Researcher: The target is a bacterial polymerase nucleotidyl transferase domain-containing protein. How does an antibody Fv satisfy a site that mixes hydrophobic side chains, charges and backbone groups needing hydrogen bonds?

Target: MSGMVEETVIGAVKRYLAGLPAFGIHASRAVLFGSYAQGQADEWSDIALVVIAPEFDGPRELTVVEKLWLATASADNRIEPIPCGEWEW

Starting design: VH: QVQLQQSGAEVKKPGESLKISCKGSGYTYGLNFIGWVRQMPGKGLEWMGIILLQTGYTRYSPSFQGQVTISADKSISTAYMQWSSLKASDTAMYYCARNKPLDDDDDLQILHIYFAIWGQGTMVTVSS VL: DIQMTQSPSTLSASVGDRVTITCRASQSISNNLAWYQQKPGKAPKLLIYQASTLQSGVPSRFSGSESGTEFTLTISSLQPDDFATYYCQQYLYYPQTFGQGTKLEIK

Co-folded model of the target and the binder:
Amino acid sequence: MSGMVEETVIGAVKRYLAGLPAFGIHASRAVLFGSYAQGQADEWSDIALVVIAPEFDGPRELTVVEKLWLATASADNRIEPIPCGEWEW
Amino acid sequence: QVQLQQSGAEVKKPGESLKISCKGSGYTYGLNFIGWVRQMPGKGLEWMGIILLQTGYTRYSPSFQGQVTISADKSISTAYMQWSSLKASDTAMYYCARNKPLDDDDDLQILHIYFAIWGQGTMVTVSS
Amino acid sequence: DIQMTQSPSTLSASVGDRVTITCRASQSISNNLAWYQQKPGKAPKLLIYQASTLQSGVPSRFSGSESGTEFTLTISSLQPDDFATYYCQQYLYYPQTFGQGTKLEIK
């Protein structure tokens, strides 16, 4: 196995956020909170991330929320994205 | 000045329902996580759970999951705790509390939720 | 769940004393530790967050420190207003947990 660099939680979150524009989501801010994984026993711990974007203002189409979750697949599936409109923030 | 105002004391009988409230006032910029803390008479503090007012996102302590419902009405900056059927063992002081506002304008922020602002508490007494 | 163990459960002291209260986490929580003061019939009040950062408006006689999983609250010269119950709280992992409390009584 070639030497693979372990990715930090912050790196995973930044990769996720960088991928959101491809799904039509233009986050202005994000807030990370909640438990972090420690060691292999906690590999299933979630990474709770509030994503603040204008696409979440007002009435919300389910497809936008689905896209927010779909974007985790190409970044880190431990991420639990929580949509928040810019008016609420 | 940020404040949390809780609904008044309640005297109830076993089996009755109850909904208590926690209303925020003053400047509330940023994410508002409201936590609920139980203190049984003469006992310590117990973390019950949190809610993000803006989204309704909740987390419960396993000890309280399924025992109470935490909810919010963001239009009036209010969080709620609700019992469908009170028990005598629910007799306690219930505090709501809120995280410290973020000072930072960075695009990605890390928030750890400790309670900088507390409501005055709602005493709930459940007795026959 | 993270256990937070406070010691002592009760502490008797006189005005002017230097007092220390400790809180031990059952595993590493980094600096994610807060201290609260509670007086009878009143809501808790935040004293310290991030293990050692003093909350605005809290007197400088209060201080916090950490070593590994052990956290200490120190009051350098006890005042009459400081007789209360003190709680630690870890806020890194869910569920968040409080220590069982330390009652500081007048001797």

Modeller: Every structure and outcome here is computed, with no experimental check. Numbering is sequential along each chain. At the start, CDR-H3 pairs backbone to backbone with target strand residues A30 and L32. CDR-H1 and CDR-H2 cover nearby hydrophobic residues, while CDR-L3 meets target loop residues Y36 and Q38.

Researcher: Up, down or flat: how does heavy-chain L31→I + heavy-chain D105→I + light-chain L92→Y affect binding?

Modeller: Down, in the prediction. Heavy-chain I31 keeps target W89 but loses leucine's contacts with V31 and V50. Heavy-chain I105 gives up a salt bridge and hydrogen bond to target R29. Light-chain Y92 trades packing on target Y36 for glancing contacts. Any of these losses could matter, and the starting design remains the running best.

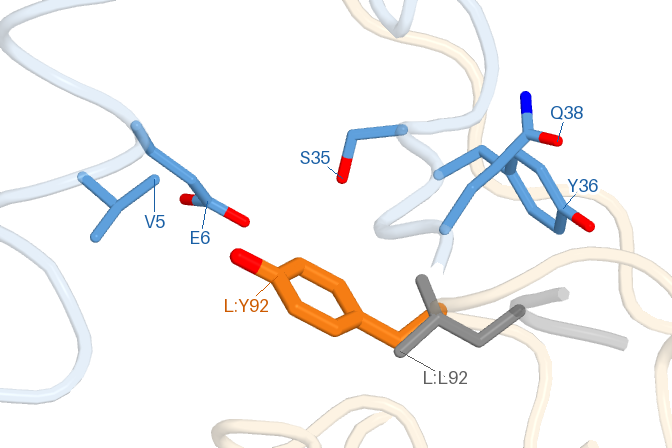
Light-chain L92→Y near target E6, S35 and Y36, with the old side chain gray, the new one orange and target residues blue. Each close-up shows one of several predicted models, with close polar atoms joined by dashes; only those that persist from model to model count as bonds in the text.

Researcher: Explain what heavy-chain Q54→R + heavy-chain D107→P + light-chain L92→S does to binding.

Modeller: It enhances predicted binding and becomes the running best. Heavy-chain R54 still lies against target E88 and adds a hydrogen bond to its backbone. Heavy-chain P107 keeps the backbone bond to target A30, perhaps stiffening the loop. Light-chain S92 replaces packing against target Y36 with a backbone hydrogen bond. No substitution can be credited individually.

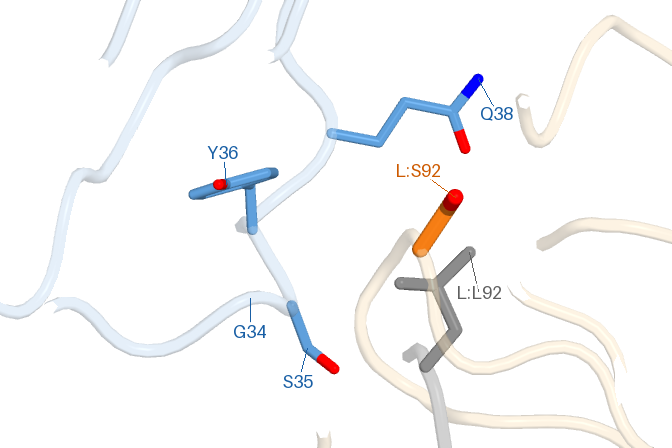
Light-chain L92→S beside target G34, S35, Y36 and Q38.

Researcher: What does heavy-chain T55→V do to affinity?

Modeller: Raises it, as modelled, so V55 joins the running best. Threonine touches target I82, while valine also reaches C84. Exchanging a hydroxyl for a methyl preserves the shape and probably suits this nonpolar patch better.

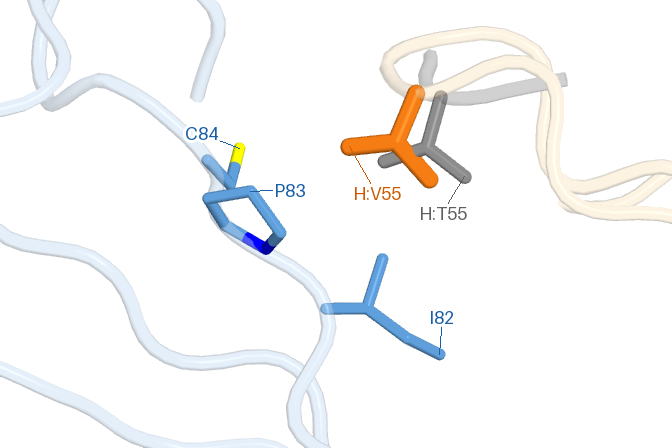
Heavy-chain T55→V beside target I82, P83 and C84.

Researcher: How does heavy-chain L108→E change affinity?

Modeller: It is expected to lower it sharply. Leucine nestles against target V13, K14 and A30, between helix and strand. The variant cannot be placed reliably, possibly because burying a carboxylate there is costly, even near a lysine.

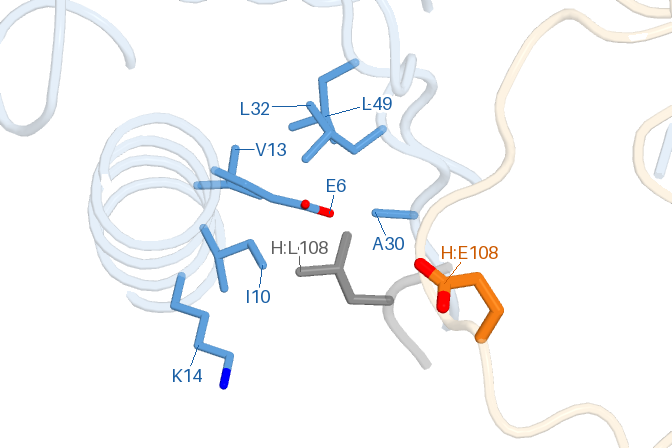
Heavy-chain L108→E, overlaid on the earlier design's pose, near target V13, K14 and A30.

Researcher: Does heavy-chain G30→T + heavy-chain Y114→W + light-chain S92→Y help or hurt?

Modeller: Hurts, by prediction. Heavy-chain position 30 loses a faint contact with target W89, and 114 has no stable target contact either way. Light-chain Y92 retains the backbone bond to target Y36 and adds packing there. These contacts do not explain the decline.

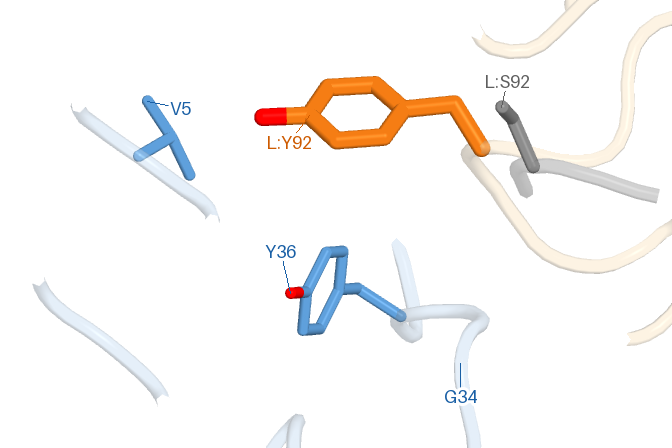
Light-chain S92→Y near target V5, G34 and Y36.

Researcher: Is binding up, down or flat with heavy-chain L52→V?

Modeller: About flat, as computed, so the running best keeps leucine. Both side chains rest against target F33. Heavy-chain I50 loses its contact with that ring, but the smaller aliphatic group at 52 appears adequate.

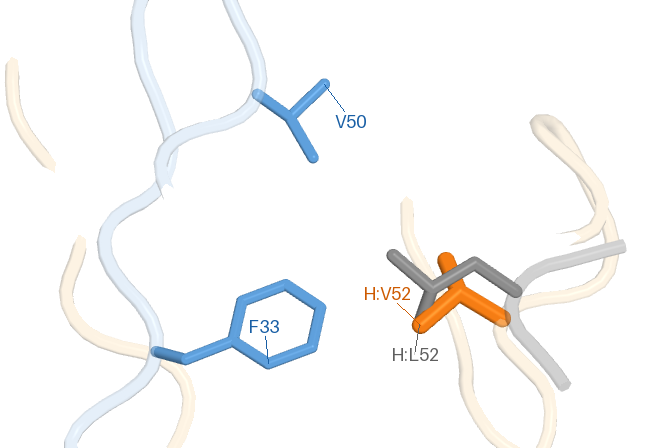
Heavy-chain L52→V beside target F33 and V50.

Researcher: Explain the effect of heavy-chain L108→Y + heavy-chain I110→W + light-chain Y93→V.

Modeller: It severely impairs predicted binding. In the running best, heavy-chain L108 sits between the target's helix and strand, heavy-chain I110 brushes target I10 and L32, and light-chain Y93 leans on target Q38. The variant has no dependable placement. Crowding by the larger rings is plausible, but the light-chain substitution could contribute too.

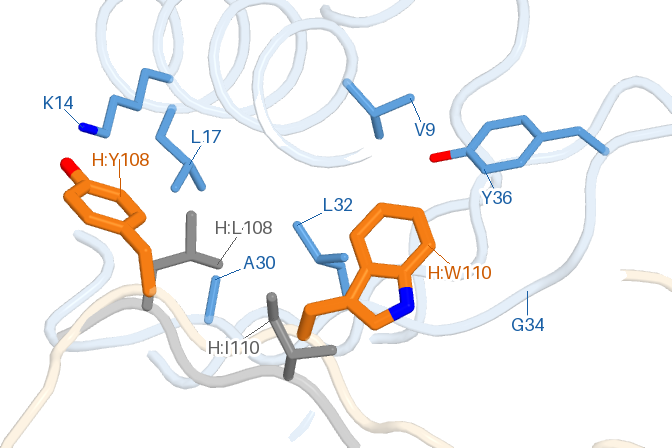
Heavy-chain L108→Y + I110→W near target V9, K14, L17 and L32.

Researcher: What does heavy-chain L108→E + light-chain S92→R + light-chain Y93→F do to affinity?

Modeller: Lowers it, in the prediction. Heavy-chain E108 only grazes target I10 and K14, and heavy-chain P107 and Q109 lose their backbone bonds to target A30. Light-chain R92 adds a hydrogen bond to target S2, and both new light-chain residues pack against target Y36. Those gains may explain why the decline is milder than with the glutamate alone.

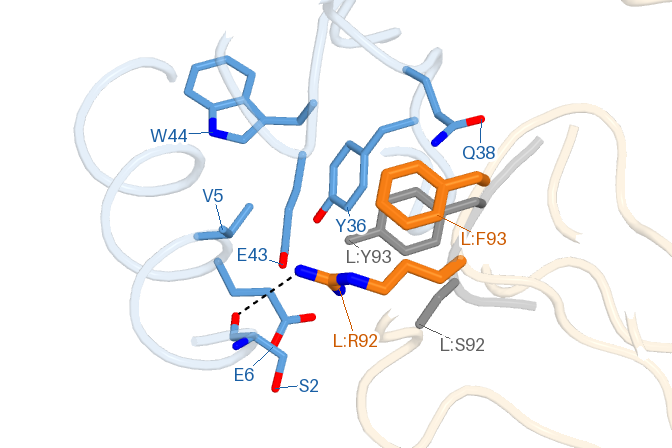
Light-chain S92→R + Y93→F near target S2, Y36 and Q38.

Researcher: How does light-chain Y93→S change affinity?

Modeller: It is expected to lower it. Tyrosine lies against target Q38, whereas serine only skims that loop. Farther away, heavy-chain Y57 loses target E80 and heavy-chain I50 loses target F33, so the ring may help seat the whole Fv.

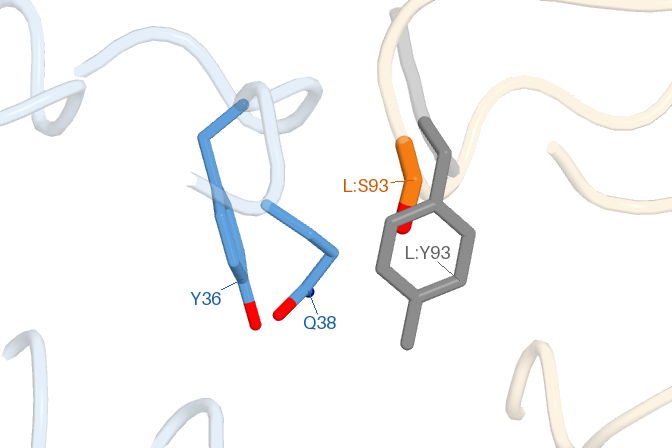
Light-chain Y93→S beside target Y36 and Q38.

Researcher: Does heavy-chain L108→E + light-chain N31→F + light-chain S92→I help or hurt?

Modeller: Hurts predicted binding badly. Heavy-chain E108 retains none of leucine's packing. Light-chain position 31 makes no lasting target contact before or after, while light-chain I92 keeps the backbone bond to target Y36 and adds packing. The glutamate is the likeliest cause, given its effect alone.

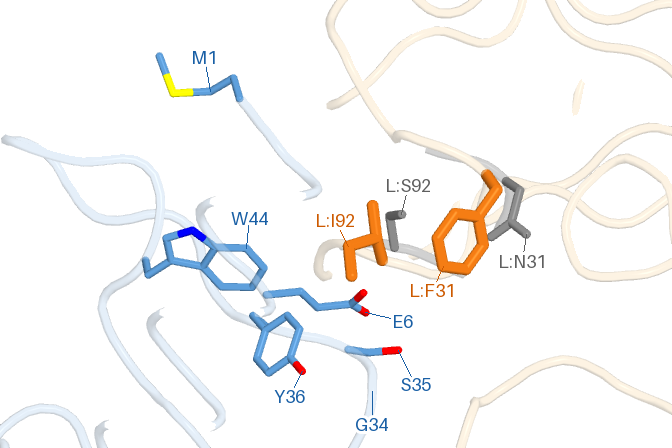
Light-chain S92→I + N31→F near target M1, E6 and Y36.

Researcher: Up, down or flat for heavy-chain Q109→F?

Modeller: Far down, as modelled. The backbone bonds to target A30 and L32 persist. Heavy-chain L102 loses target V31, and heavy-chain F33 replaces heavy-chain I50 against target F33. The new ring may disturb neighbouring packing, but the contacts do not fully explain so large a drop.

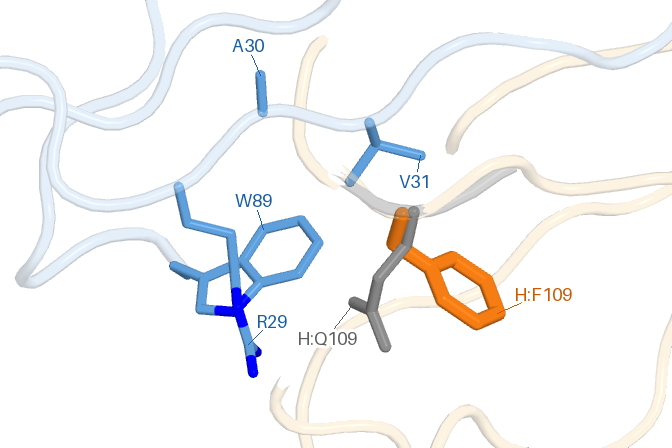
Heavy-chain Q109→F near target R29, A30, V31 and W89.

Researcher: Explain what heavy-chain L52→I + heavy-chain L111→F + light-chain Y93→W does to binding.

Modeller: It greatly impairs computed binding. Heavy-chain I52 still touches target F33. Heavy-chain F111 keeps leucine's contacts and adds target V31, while light-chain W93 reaches target A37 as well as Q38. The contacts leave the drop unexplained, and they show that touching more residues need not improve a design.

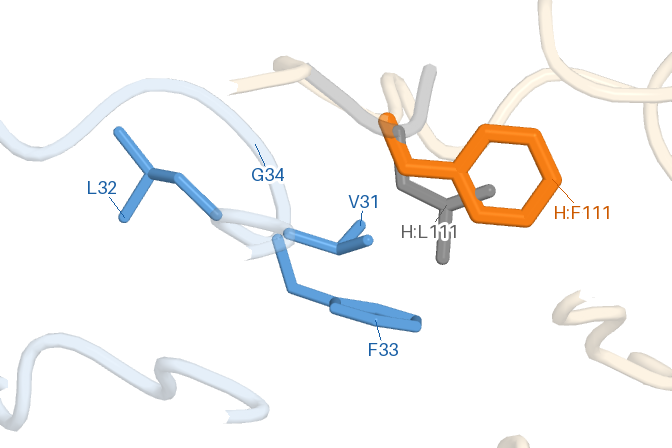
Heavy-chain L111→F beside target V31, L32, F33 and G34.

Researcher: What does heavy-chain L108→G do to affinity?

Modeller: Lowers predicted affinity steeply, with no trustworthy bound arrangement. Glycine removes the side chain that meets target V13, K14 and A30, and may loosen the loop. Since it introduces no charge, this suggests that leucine's hydrophobic bulk matters in itself.

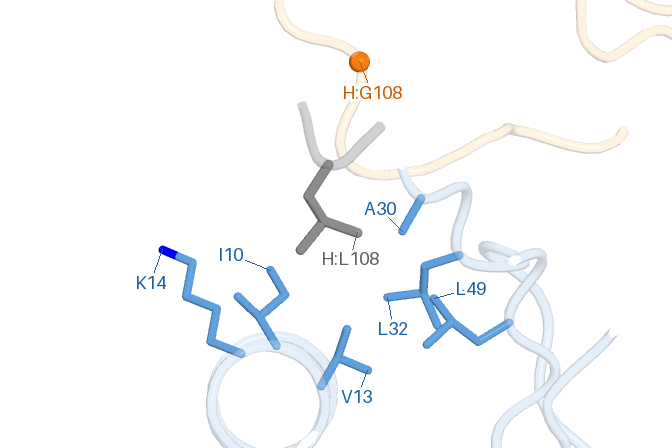
Heavy-chain L108→G, overlaid on the earlier design's pose, near target V13, K14 and A30.

Researcher: How does heavy-chain R54→Q + Q109→E + L111→A change affinity?

Modeller: It is expected to lower it greatly, and the Fv shifts on the target. Heavy-chain Q54 keeps target W89 but loses E88. Heavy-chain A111 loses packing on target F33 and the backbone bond to G34, though it gains a hydrogen bond to Q38. Heavy-chain E109 forms a salt bridge with target R29, which apparently cannot compensate. The substitutions' separate effects are unknown.

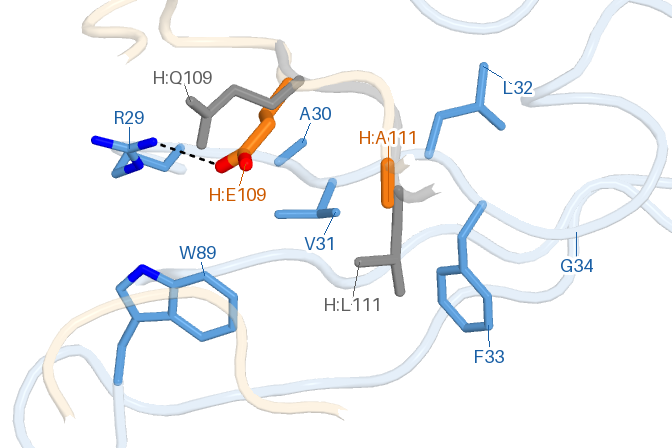
Heavy-chain L111→A + Q109→E along target R29 to G34.

Researcher: Does heavy-chain P107→L help or hurt?

Modeller: Hurts, in the prediction. Leucine keeps the backbone bond to target A30 and adds packing against S28 and R29, so contacts do not account for it. Proline's restricted backbone may hold the loop in a shape suited to strand pairing.

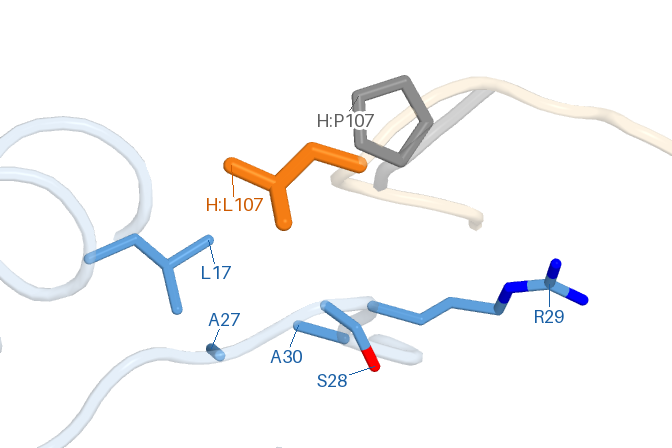
Heavy-chain P107→L beside target S28, R29 and A30.

Researcher: Is binding up, down or flat with heavy-chain L108→F + Q109→K + L111→I?

Modeller: Down, as computed. Heavy-chain F108 keeps target V13 and A30, exchanging K14 for L17 and L32. Heavy-chain K109 and I111 preserve their backbone bonds, but I111 packs against target V31 instead of F33. Heavy-chain Y57 also loses target E80. A phenyl ring seems able to fit here, and the decline cannot be assigned to one substitution.

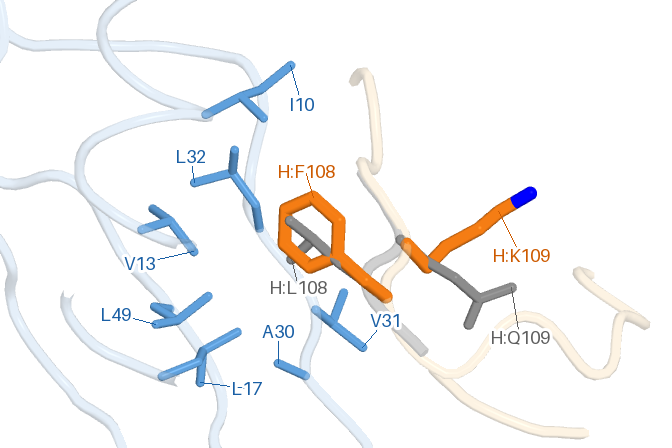
Heavy-chain L108→F + Q109→K near target V13, L17, A30 and L32.

Researcher: Which design is best overall?

Modeller: The one carrying heavy-chain Q54→R + T55→V + D107→P and light-chain L92→S. It is predicted to bind better than the start, with moderate confidence in its interface.

Final design: VH: QVQLQQSGAEVKKPGESLKISCKGSGYTYGLNFIGWVRQMPGKGLEWMGIILLRVGYTRYSPSFQGQVTISADKSISTAYMQWSSLKASDTAMYYCARNKPLDDDDPLQILHIYFAIWGQGTMVTVSS VL: DIQMTQSPSTLSASVGDRVTITCRASQSISNNLAWYQQKPGKAPKLLIYQASTLQSGVPSRFSGSESGTEFTLTISSLQPDDFATYYCQQYSYYPQTFGQGTKLEIK

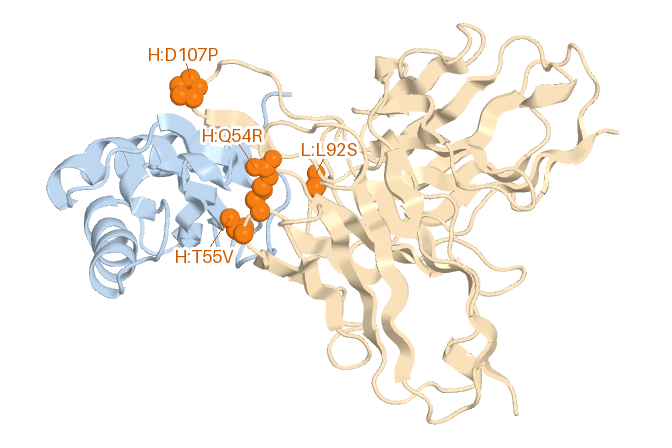
The final complex, with the target pale blue, the binder pale orange and side chains that differ from the start as orange spheres.

Researcher: What does this target want from a binder?

Modeller: The predictions favor a CDR-H3 that pairs with the backbone of target A30, L32 and G34 while heavy-chain L108 fills the space beside the helix. Around that leucine, they prefer proline to leucine at 107 and glutamine to phenylalanine at 109. Leucine also looks suitable at heavy-chain 111, although it changes only in combinations.

In CDR-H2, they favor nonpolar V55 against target I82 and C84, and accept leucine or valine at 52 against target F33. Heavy-chain R54 and light-chain S92 supply hydrogen bonds, but are supported only as part of a group. Light-chain 93 does better with tyrosine than serine against target Q38.

The predictions argue most clearly against glutamate or glycine at heavy-chain 108 and phenylalanine at heavy-chain 109, and they give no reason to enlarge side chains merely to gain contacts.